# Designing a minibinder against a SET domain-containing protein

The target is a SET domain-containing protein from Glomeromycetes, possibly a single domain of it: MGKKITKSASVPQNWPSNITYLTSNEFFPPSIKPPNPFAFPLSKSKHPNNPFTSSHLLPISTSPPMPNPNVRIKKLPDDHPVYPGYGLFANKDLKKCNLVVCYTGKVTKREIGGEEGSDYVLGFGDEFCIDGYRQGSEGRFINDYRGILQKPNCIFHEFIDIQTGEIKMGVWVCSGTEKIKKGQEIMVSYGKSFWNSRGLLRS

The starting binder has 83 residues: MNVEKVLDSLEIFKSQLENTEGLPEEKRKKGIEATEILIKAIRKKGEGITKEEIREHLKKIREEYPGPVVDALIYIVERAMEE

Computed backbone of the complex, before any changes:
Amino acid sequence: MGKKITKSASVPQNWPSNITYLTSNEFFPPSIKPPNPFAFPLSKSKHPNNPFTSSHLLPISTSPPMPNPNVRIKKLPDDHPVYPGYGLFANKDLKKCNLVVCYTGKVTKREIGGEEGSDYVLGFGDEFCIDGYRQGSEGRFINDYRGILQKPNCIFHEFIDIQTGEIKMGVWVCSGTEKIKKGQEIMVSYGKSFWNSRGLLRS
Amino acid sequence: MNVEKVLDSLEIFKSQLENTEGLPEEKRKKGIEATEILIKAIRKKGEGITKEEIREHLKKIREEYPGPVVDALIYIVERAMEE
Repeated sequence: MGKKITKSASVPQNWPSNITYLTSNEFFPPSIKPPNPFAFPLSKSKHPNNPFTSSHLLPISTSPPMPNPNVRIKKLPDDHPVYPGYGLFANKDLKKCNLVVCYTGKVTKREIGGEEGSDYVLGFGDEFCIDGYRQGSEGRFINDYRGILQKPNCIFHEFIDIQTGEIKMGVWVCSGTEKIKKGQEIMVSYGKSFWNSRGLLRS
Repeated sequence: MNVEKVLDSLEIFKSQLENTEGLPEEKRKKGIEATEILIKAIRKKGEGITKEEIREHLKKIREEYPGPVVDALIYIVERAMEE
């Protein structure tokens, strides 16, 4: 356990003890980390609820605090389709097009993919994926909207952290969502951008 | 290369810098200055400007304004030029 995050006592409330909280991505092997945005290939985005005016350009932002006090991990009630499980909820009103949290994890090349059995693998640009299975951030607790909401209220989209130059995965309030009110569940579409959607194994 | 699209991308980037929460004001100001230098250079030359001329301007801007904000500017411009 020489690499546990011992310098930060701060994890989100209800964070599971068996999952490492990551404030930044871990690249595996470390040599794949791009030195700057030029080395990060990304095809044009075609998300229908994309809050950005240019669909093919990465947005810029500062990263939200980690942990983010504006969200809350909660155990789901008995009548929730994902029960027994956890969800991510707004802890303040979250405005249209705002960056809510980062989705962190272990980044690998797409051809390697995530850990066997993971349901937490998210595409990250054209050549990478992020696995939030054994390590990650609040974003790993975001559930798919189907069966609960009429439409997702957030999307995943890569962005450039303007303070560090690092490309990160963000969770953004949809442009079609006026706001997410305090207490409401944050929900996305798991769509085709997830390689290891529930019950499907990557090869 | 579509010069108007490059200029549109630069105006969007400038607007993003103006509205980004938590960005230190000195970094914001320098980033906007760097972006405006490029916008002005492209508008002065007009539609005849080449990708190589834009890259030369970016090189000079990066030397005067080093850091992640200008690295992001370069990324956005290079992506816009490849469209």

The site is largely hydrophobic and made mostly of loops. Binder helix 1 and the following loop lie against target I60 to T62 and I162. Binder helix 4 reaches target P37, F38, L57, L58 and I160, and the binder's final residue forms a salt bridge with target K44.

All structures and binding effects here come from computation, not experiment. Substitutions are always in the binder, and each mutant is compared with the baseline, the best design up to that point.

## G22A+I74M

Loop residue G22 grazes target T62 and Q163, while I74 on helix 4 rests against target F38.

The G22A+I74M variant is dropped, as it is predicted to bind much worse. No reliable pose emerges. The loop may need glycine's flexibility, or F38 may prefer a branched neighbor.

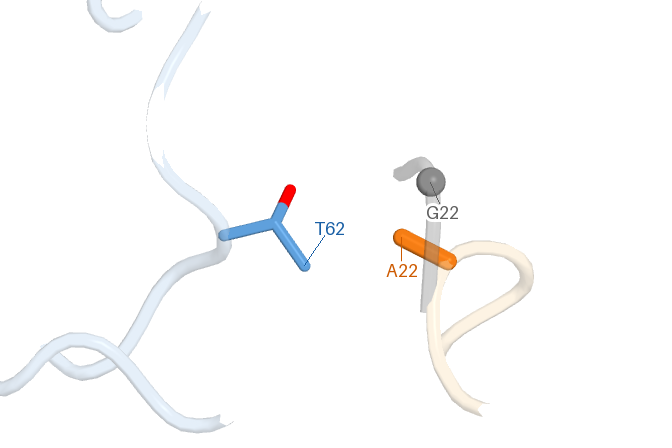
G22A near target T62, with the old side chain gray, the new one orange and target residues blue. Only one of the repeated predictions is pictured each time, with dashes for its possible hydrogen bonds; the description keeps to bonds found in a majority of the models.

## I12F+P68H

I12 on helix 1 has no stable target contact. P68 on helix 4 lies against target Q163 and T164.

With I12F+P68H installed, the model gives a superior binder, which becomes the baseline. F12 reaches target T53. H68 keeps proline's contacts, adds target G165 and hydrogen-bonds to the backbone of T164. Either the larger aromatic surface or the new polar anchor could be responsible.

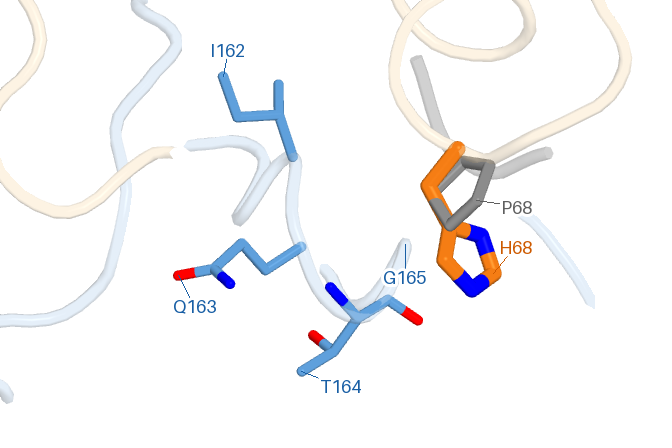
P68H beside target I162, Q163, T164 and G165.

## E78M+R79L

On helix 4, E78 touches target F38 and R79 touches target L57.

With E78M+R79L, predicted binding weakens sharply, and the binder cannot be placed with confidence. Two charges disappear together, so this end of the helix may need polar groups despite its hydrophobic neighbors.

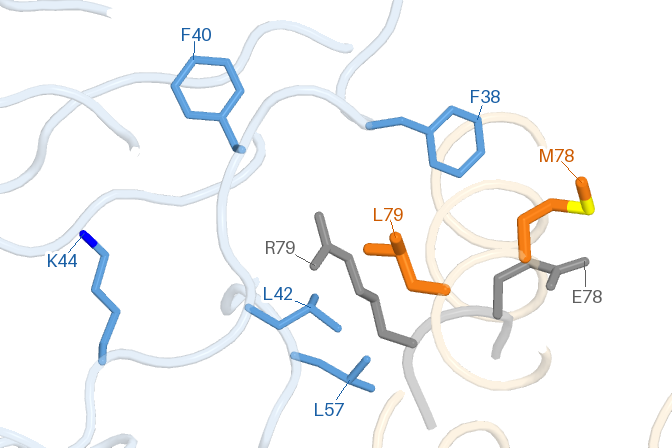
E78M+R79L near target F38, F40, L42, K44 and L57.

## E21D+G22D

E21 hydrogen-bonds through its backbone to target T62, and G22 skims target T62 and Q163.

The E21D+G22D variant is set aside, with weaker predicted binding. D21 loses its hold on the target and D22 stays marginal. Adjacent aspartates may reshape the loop enough to misalign the backbone bond.

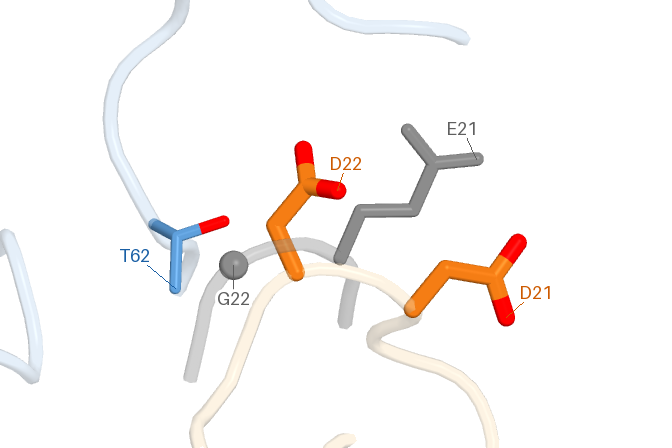
E21D+G22D near target T62.

## H68V

H68 covers target Q163 to G165 and bonds to the T164 backbone.

With H68V installed, we expect an inferior binder. Valine touches the same residues plus target I162, but its side chain cannot hydrogen-bond. Binder L23 and R79 also lose contacts. Extra hydrophobic packing apparently does not replace the polar anchor.

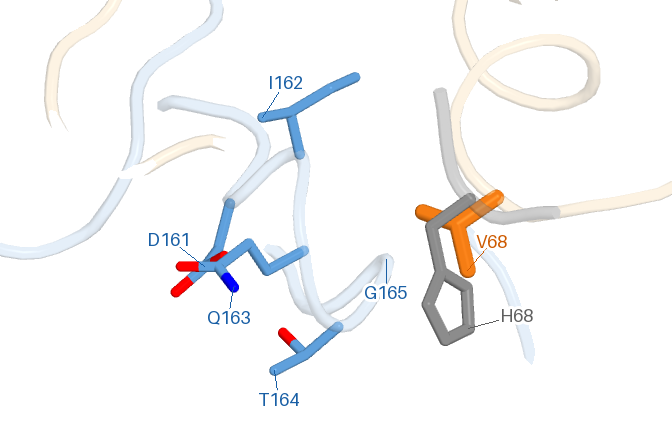
H68V beside target D161 to G165.

## H68D+Y75R

H68 holds the target's T164 loop, while Y75 sits among target P37, F38, L58 and I160.

With H68D+Y75R, modelled binding falls steeply, leaving no dependable pose. Placing arginine's charge in a hydrophobic patch is probably costly, though the loss of histidine may also contribute.

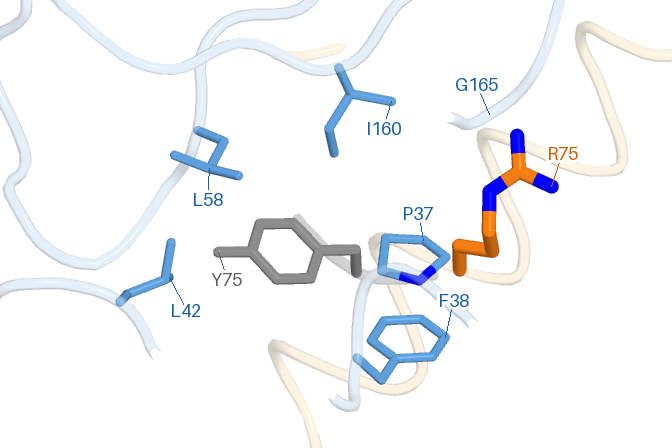
Y75R among target P37, F38, L42, L58, I160 and G165.

## E21K+E82F

E21 supplies the backbone bond to target T62. E82 on helix 4 has no lasting contact.

The E21K+E82F variant is predicted to bind worse and is discarded. K21 preserves the bond, F82 finds no partner, and binder R79 leaves target L57. These contacts do not clearly explain the decline.

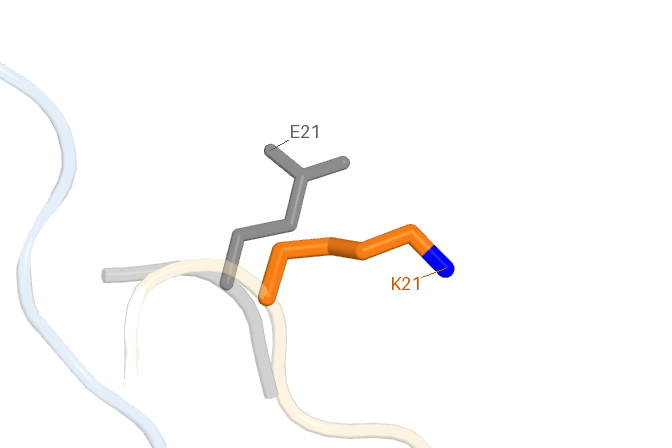
E21K, with no target residue close enough to draw.

## Q16N+T20S

Q16 on helix 1 leans on target I60, and loop residue T20 on target S61 and T62.

With Q16N+T20S installed, the prediction is a far inferior binder with no trustworthy pose. Each side chain loses a carbon. Asparagine may be too short to reach I60, but its effect cannot be separated from serine's.

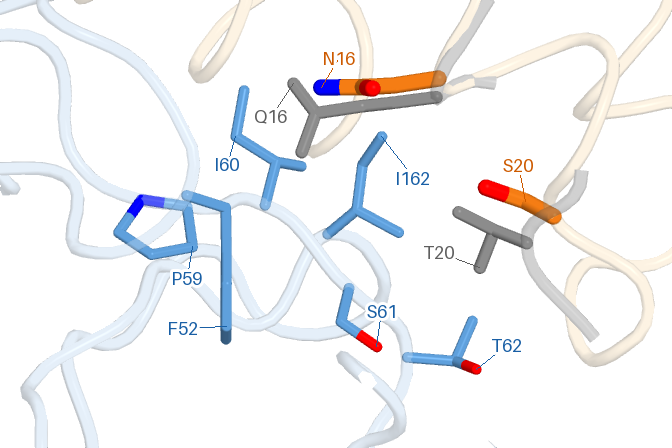
Q16N+T20S near target F52, P59 to T62 and I162.

## D8E+Y75L

D8 on helix 1 makes no consistent contact. Y75 fills the patch formed by target P37, F38, L58 and I160.

With D8E+Y75L, predicted binding improves, and both substitutions enter the baseline. E8 only brushes target S54, while L75 retains P37, F38 and I160. Binder F12, A72 and R79 gain target L57, I160 and K44 respectively, although E78 leaves F38 and R79 leaves L57. The smaller leucine may let the helices settle more closely.

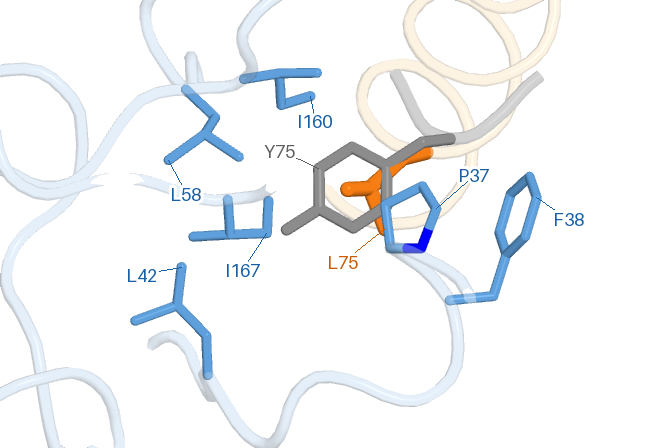
Y75L among target P37, F38, L42, L58, I160 and I167.

## L17F+R79F

L17 on helix 1 meets target I60. R79 now hydrogen-bonds to target L42 and K44 through backbone atoms, and also lies along K44.

The L17F+R79F variant is dropped, with much poorer predicted binding. F17 adds target I162, and F79 touches target L42, K44 and H56 but makes neither hydrogen bond. Binder E21 also loses its bond to target T62. Aromatic bulk seems a poor trade for these polar links.

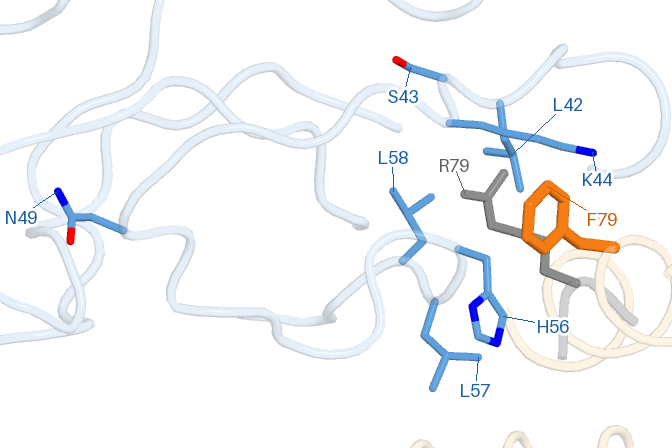
R79F near target L42 to K44, N49 and H56 to L58.

## H68Y

H68 still spans target Q163 to G165, bonded to the T164 backbone.

With H68Y installed, the model yields a greatly inferior binder. Tyrosine touches only target I162 and Q163, and binder R79 loses its bond to target L42. As with valine, the T164 bond is gone, suggesting that histidine's size and hydrogen-bond geometry both matter.

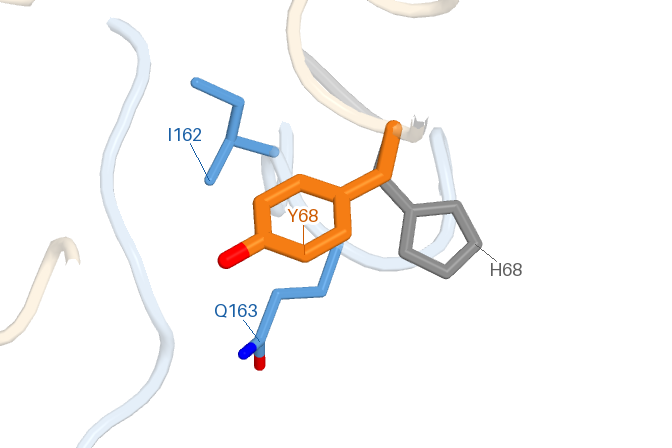
H68Y beside target I162 and Q163, with the old binder overlaid on the new pose.

## D71S+E83Q

D71 on helix 4 contacts target F38. E83 forms a salt bridge with target K44 and touches target H56.

With D71S+E83Q, computed binding weakens greatly. S71 and Q83 keep only glancing contact with F38 and K44 respectively. Neutral glutamine cannot form the salt bridge, a plausible cause, though serine's shorter reach may share the blame.

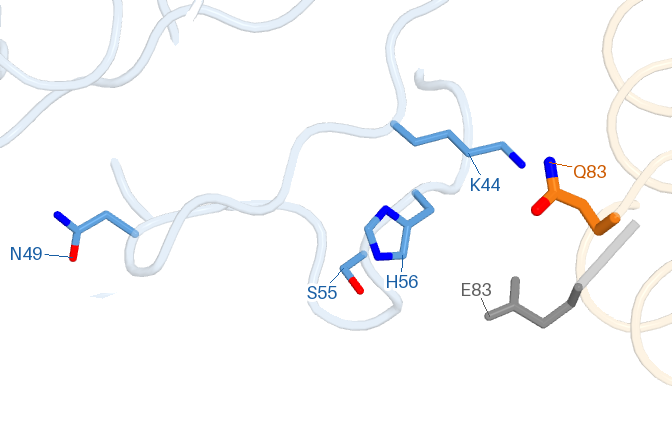
E83Q near target K44, N49, S55 and H56.

## L23K+I74L

Loop residue L23 nestles against target T62 and I162, and I74 against target F38.

The L23K+I74L variant is rejected, since predicted binding is far worse and its placement is uncertain. Lysine probably suits I162 poorly, but even the conservative change at 74 cannot be excluded.

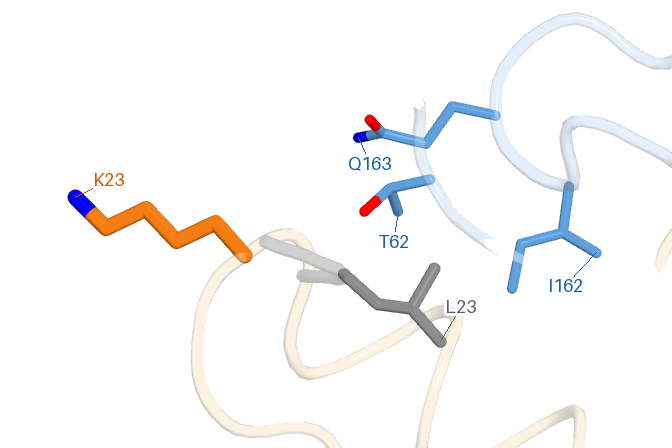
L23K near target T62, I162 and Q163, with the variant overlaid on the earlier pose.

## H68Y+L75M

H68 grips target Q163 to G165, while L75 contacts target P37, F38 and I160.

With H68Y+L75M installed, we expect a much inferior binder. The pose moves, Y68 again lacks the T164 bond, and M75 loses I160. H68Y alone is already very unfavorable, so we learn only that methionine does not rescue it.

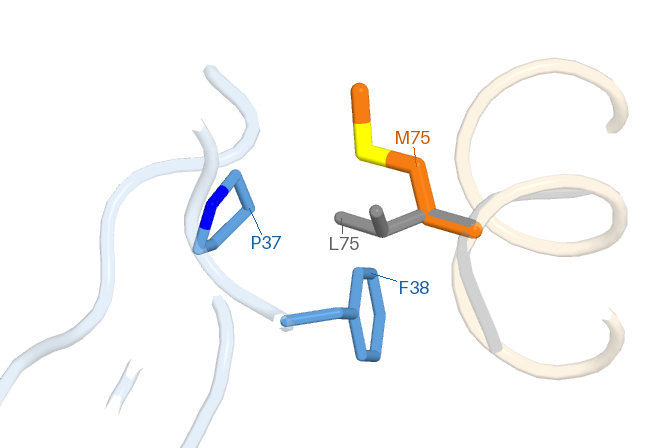
L75M beside target P37 and F38, with the old binder overlaid on the new pose.

## T20A

T20, in the loop after helix 1, rests on target S61 and T62.

With T20A, modelled binding improves, giving a new baseline. Alanine gives up both contacts and merely grazes target I162, so contacts do not explain the gain. It may favor a more suitable local backbone shape.

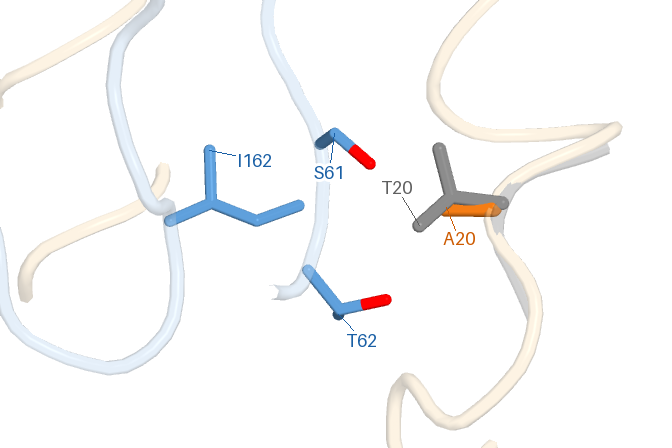
T20A near target S61, T62 and I162.

## F12Y

F12 now sits against target F52 and L57.

The F12Y variant is dropped, being predicted to bind far worse. Tyrosine leaves both partners for target P59, and binder A72, R79 and E83 lose interactions too. The added hydroxyl probably fits poorly in this hydrophobic spot, disturbing the wider interface.

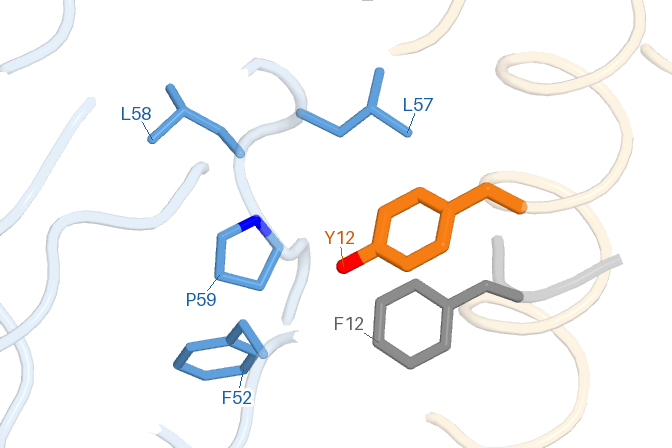
F12Y near target F52, L57, L58 and P59.

## K5I+S15I

Neither K5 nor S15, both on helix 1, contacts the target consistently.

With K5I+S15I installed, the prediction is a superior binder, and the pair is carried forward. I5 reaches target H56, while I15 stays out of contact. Binder I76 gains target I60, and Q16 loses target P59. Extending the nonpolar face at position 5 is a plausible explanation, though untested alone.

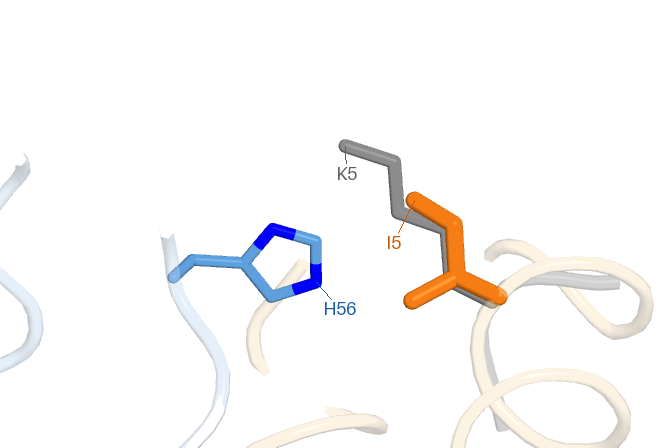
K5I beside target H56.

## V69K

V69 on helix 4 makes only slight contact with target I162.

With V69K, predicted binding weakens drastically, and no convincing pose remains. A long, charged side chain may crowd I162 or disrupt the binder's own packing.

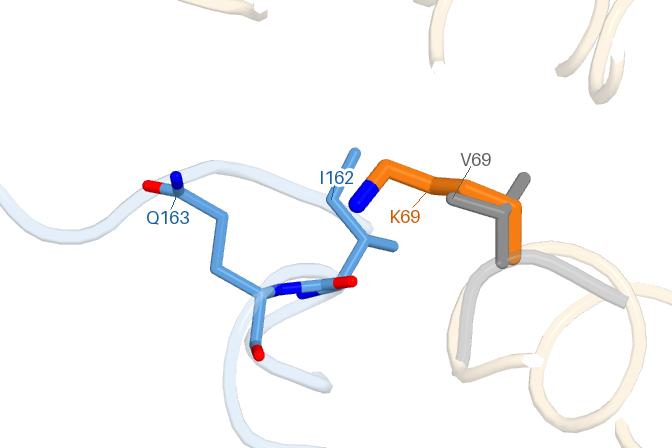
V69K near target I162 and Q163, with the variant overlaid on the earlier pose.

## The resulting design

The best design carries K5I+D8E+I12F+S15I+T20A+P68H+Y75L: MNVEIVLESLEFFKIQLENAEGLPEEKRKKGIEATEILIKAIRKKGEGITKEEIREHLKKIREEYPGHVVDALILIVERAMEE

It is predicted to bind far better than the starting binder, with a confidently modelled interface.

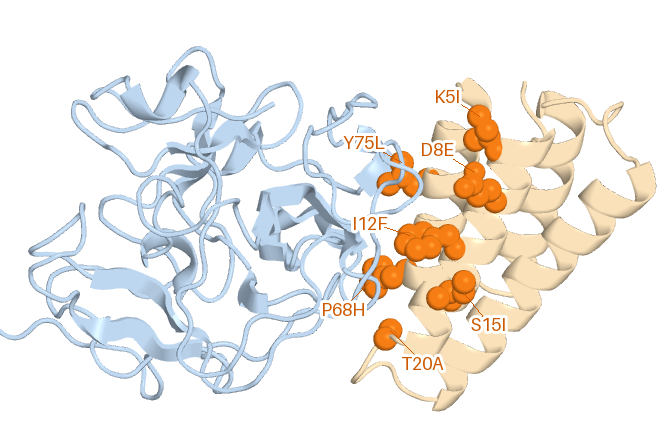
The whole complex, with the target pale blue, the binder pale orange and side chains that differ from the start as orange spheres.

## What this target wants

The predictions favor a hydrophobic center bordered by precise polar contacts. On helix 1, binder F12 meets target F52 and L57, F13 and L17 cover target I60, and I5 reaches target H56. On helix 4, binder A72, I74, L75 and I76 provide aliphatic packing against target F38, L58, I60 and I160.

At the edges, the models prefer histidine at binder position 68 for the target's T164 backbone, and alanine over threonine at 20. Evidence from paired substitutions also supports keeping binder R79 and E83 near target L42 and K44, Q16 beside target I60, and the E21 to L23 loop against target T62.

The clearest things to avoid are tyrosine at 12, valine or tyrosine at 68, and lysine at 69. Less certainly, the predictions disfavor positive charge at 23 or 75 and hydrophobic replacements for R79.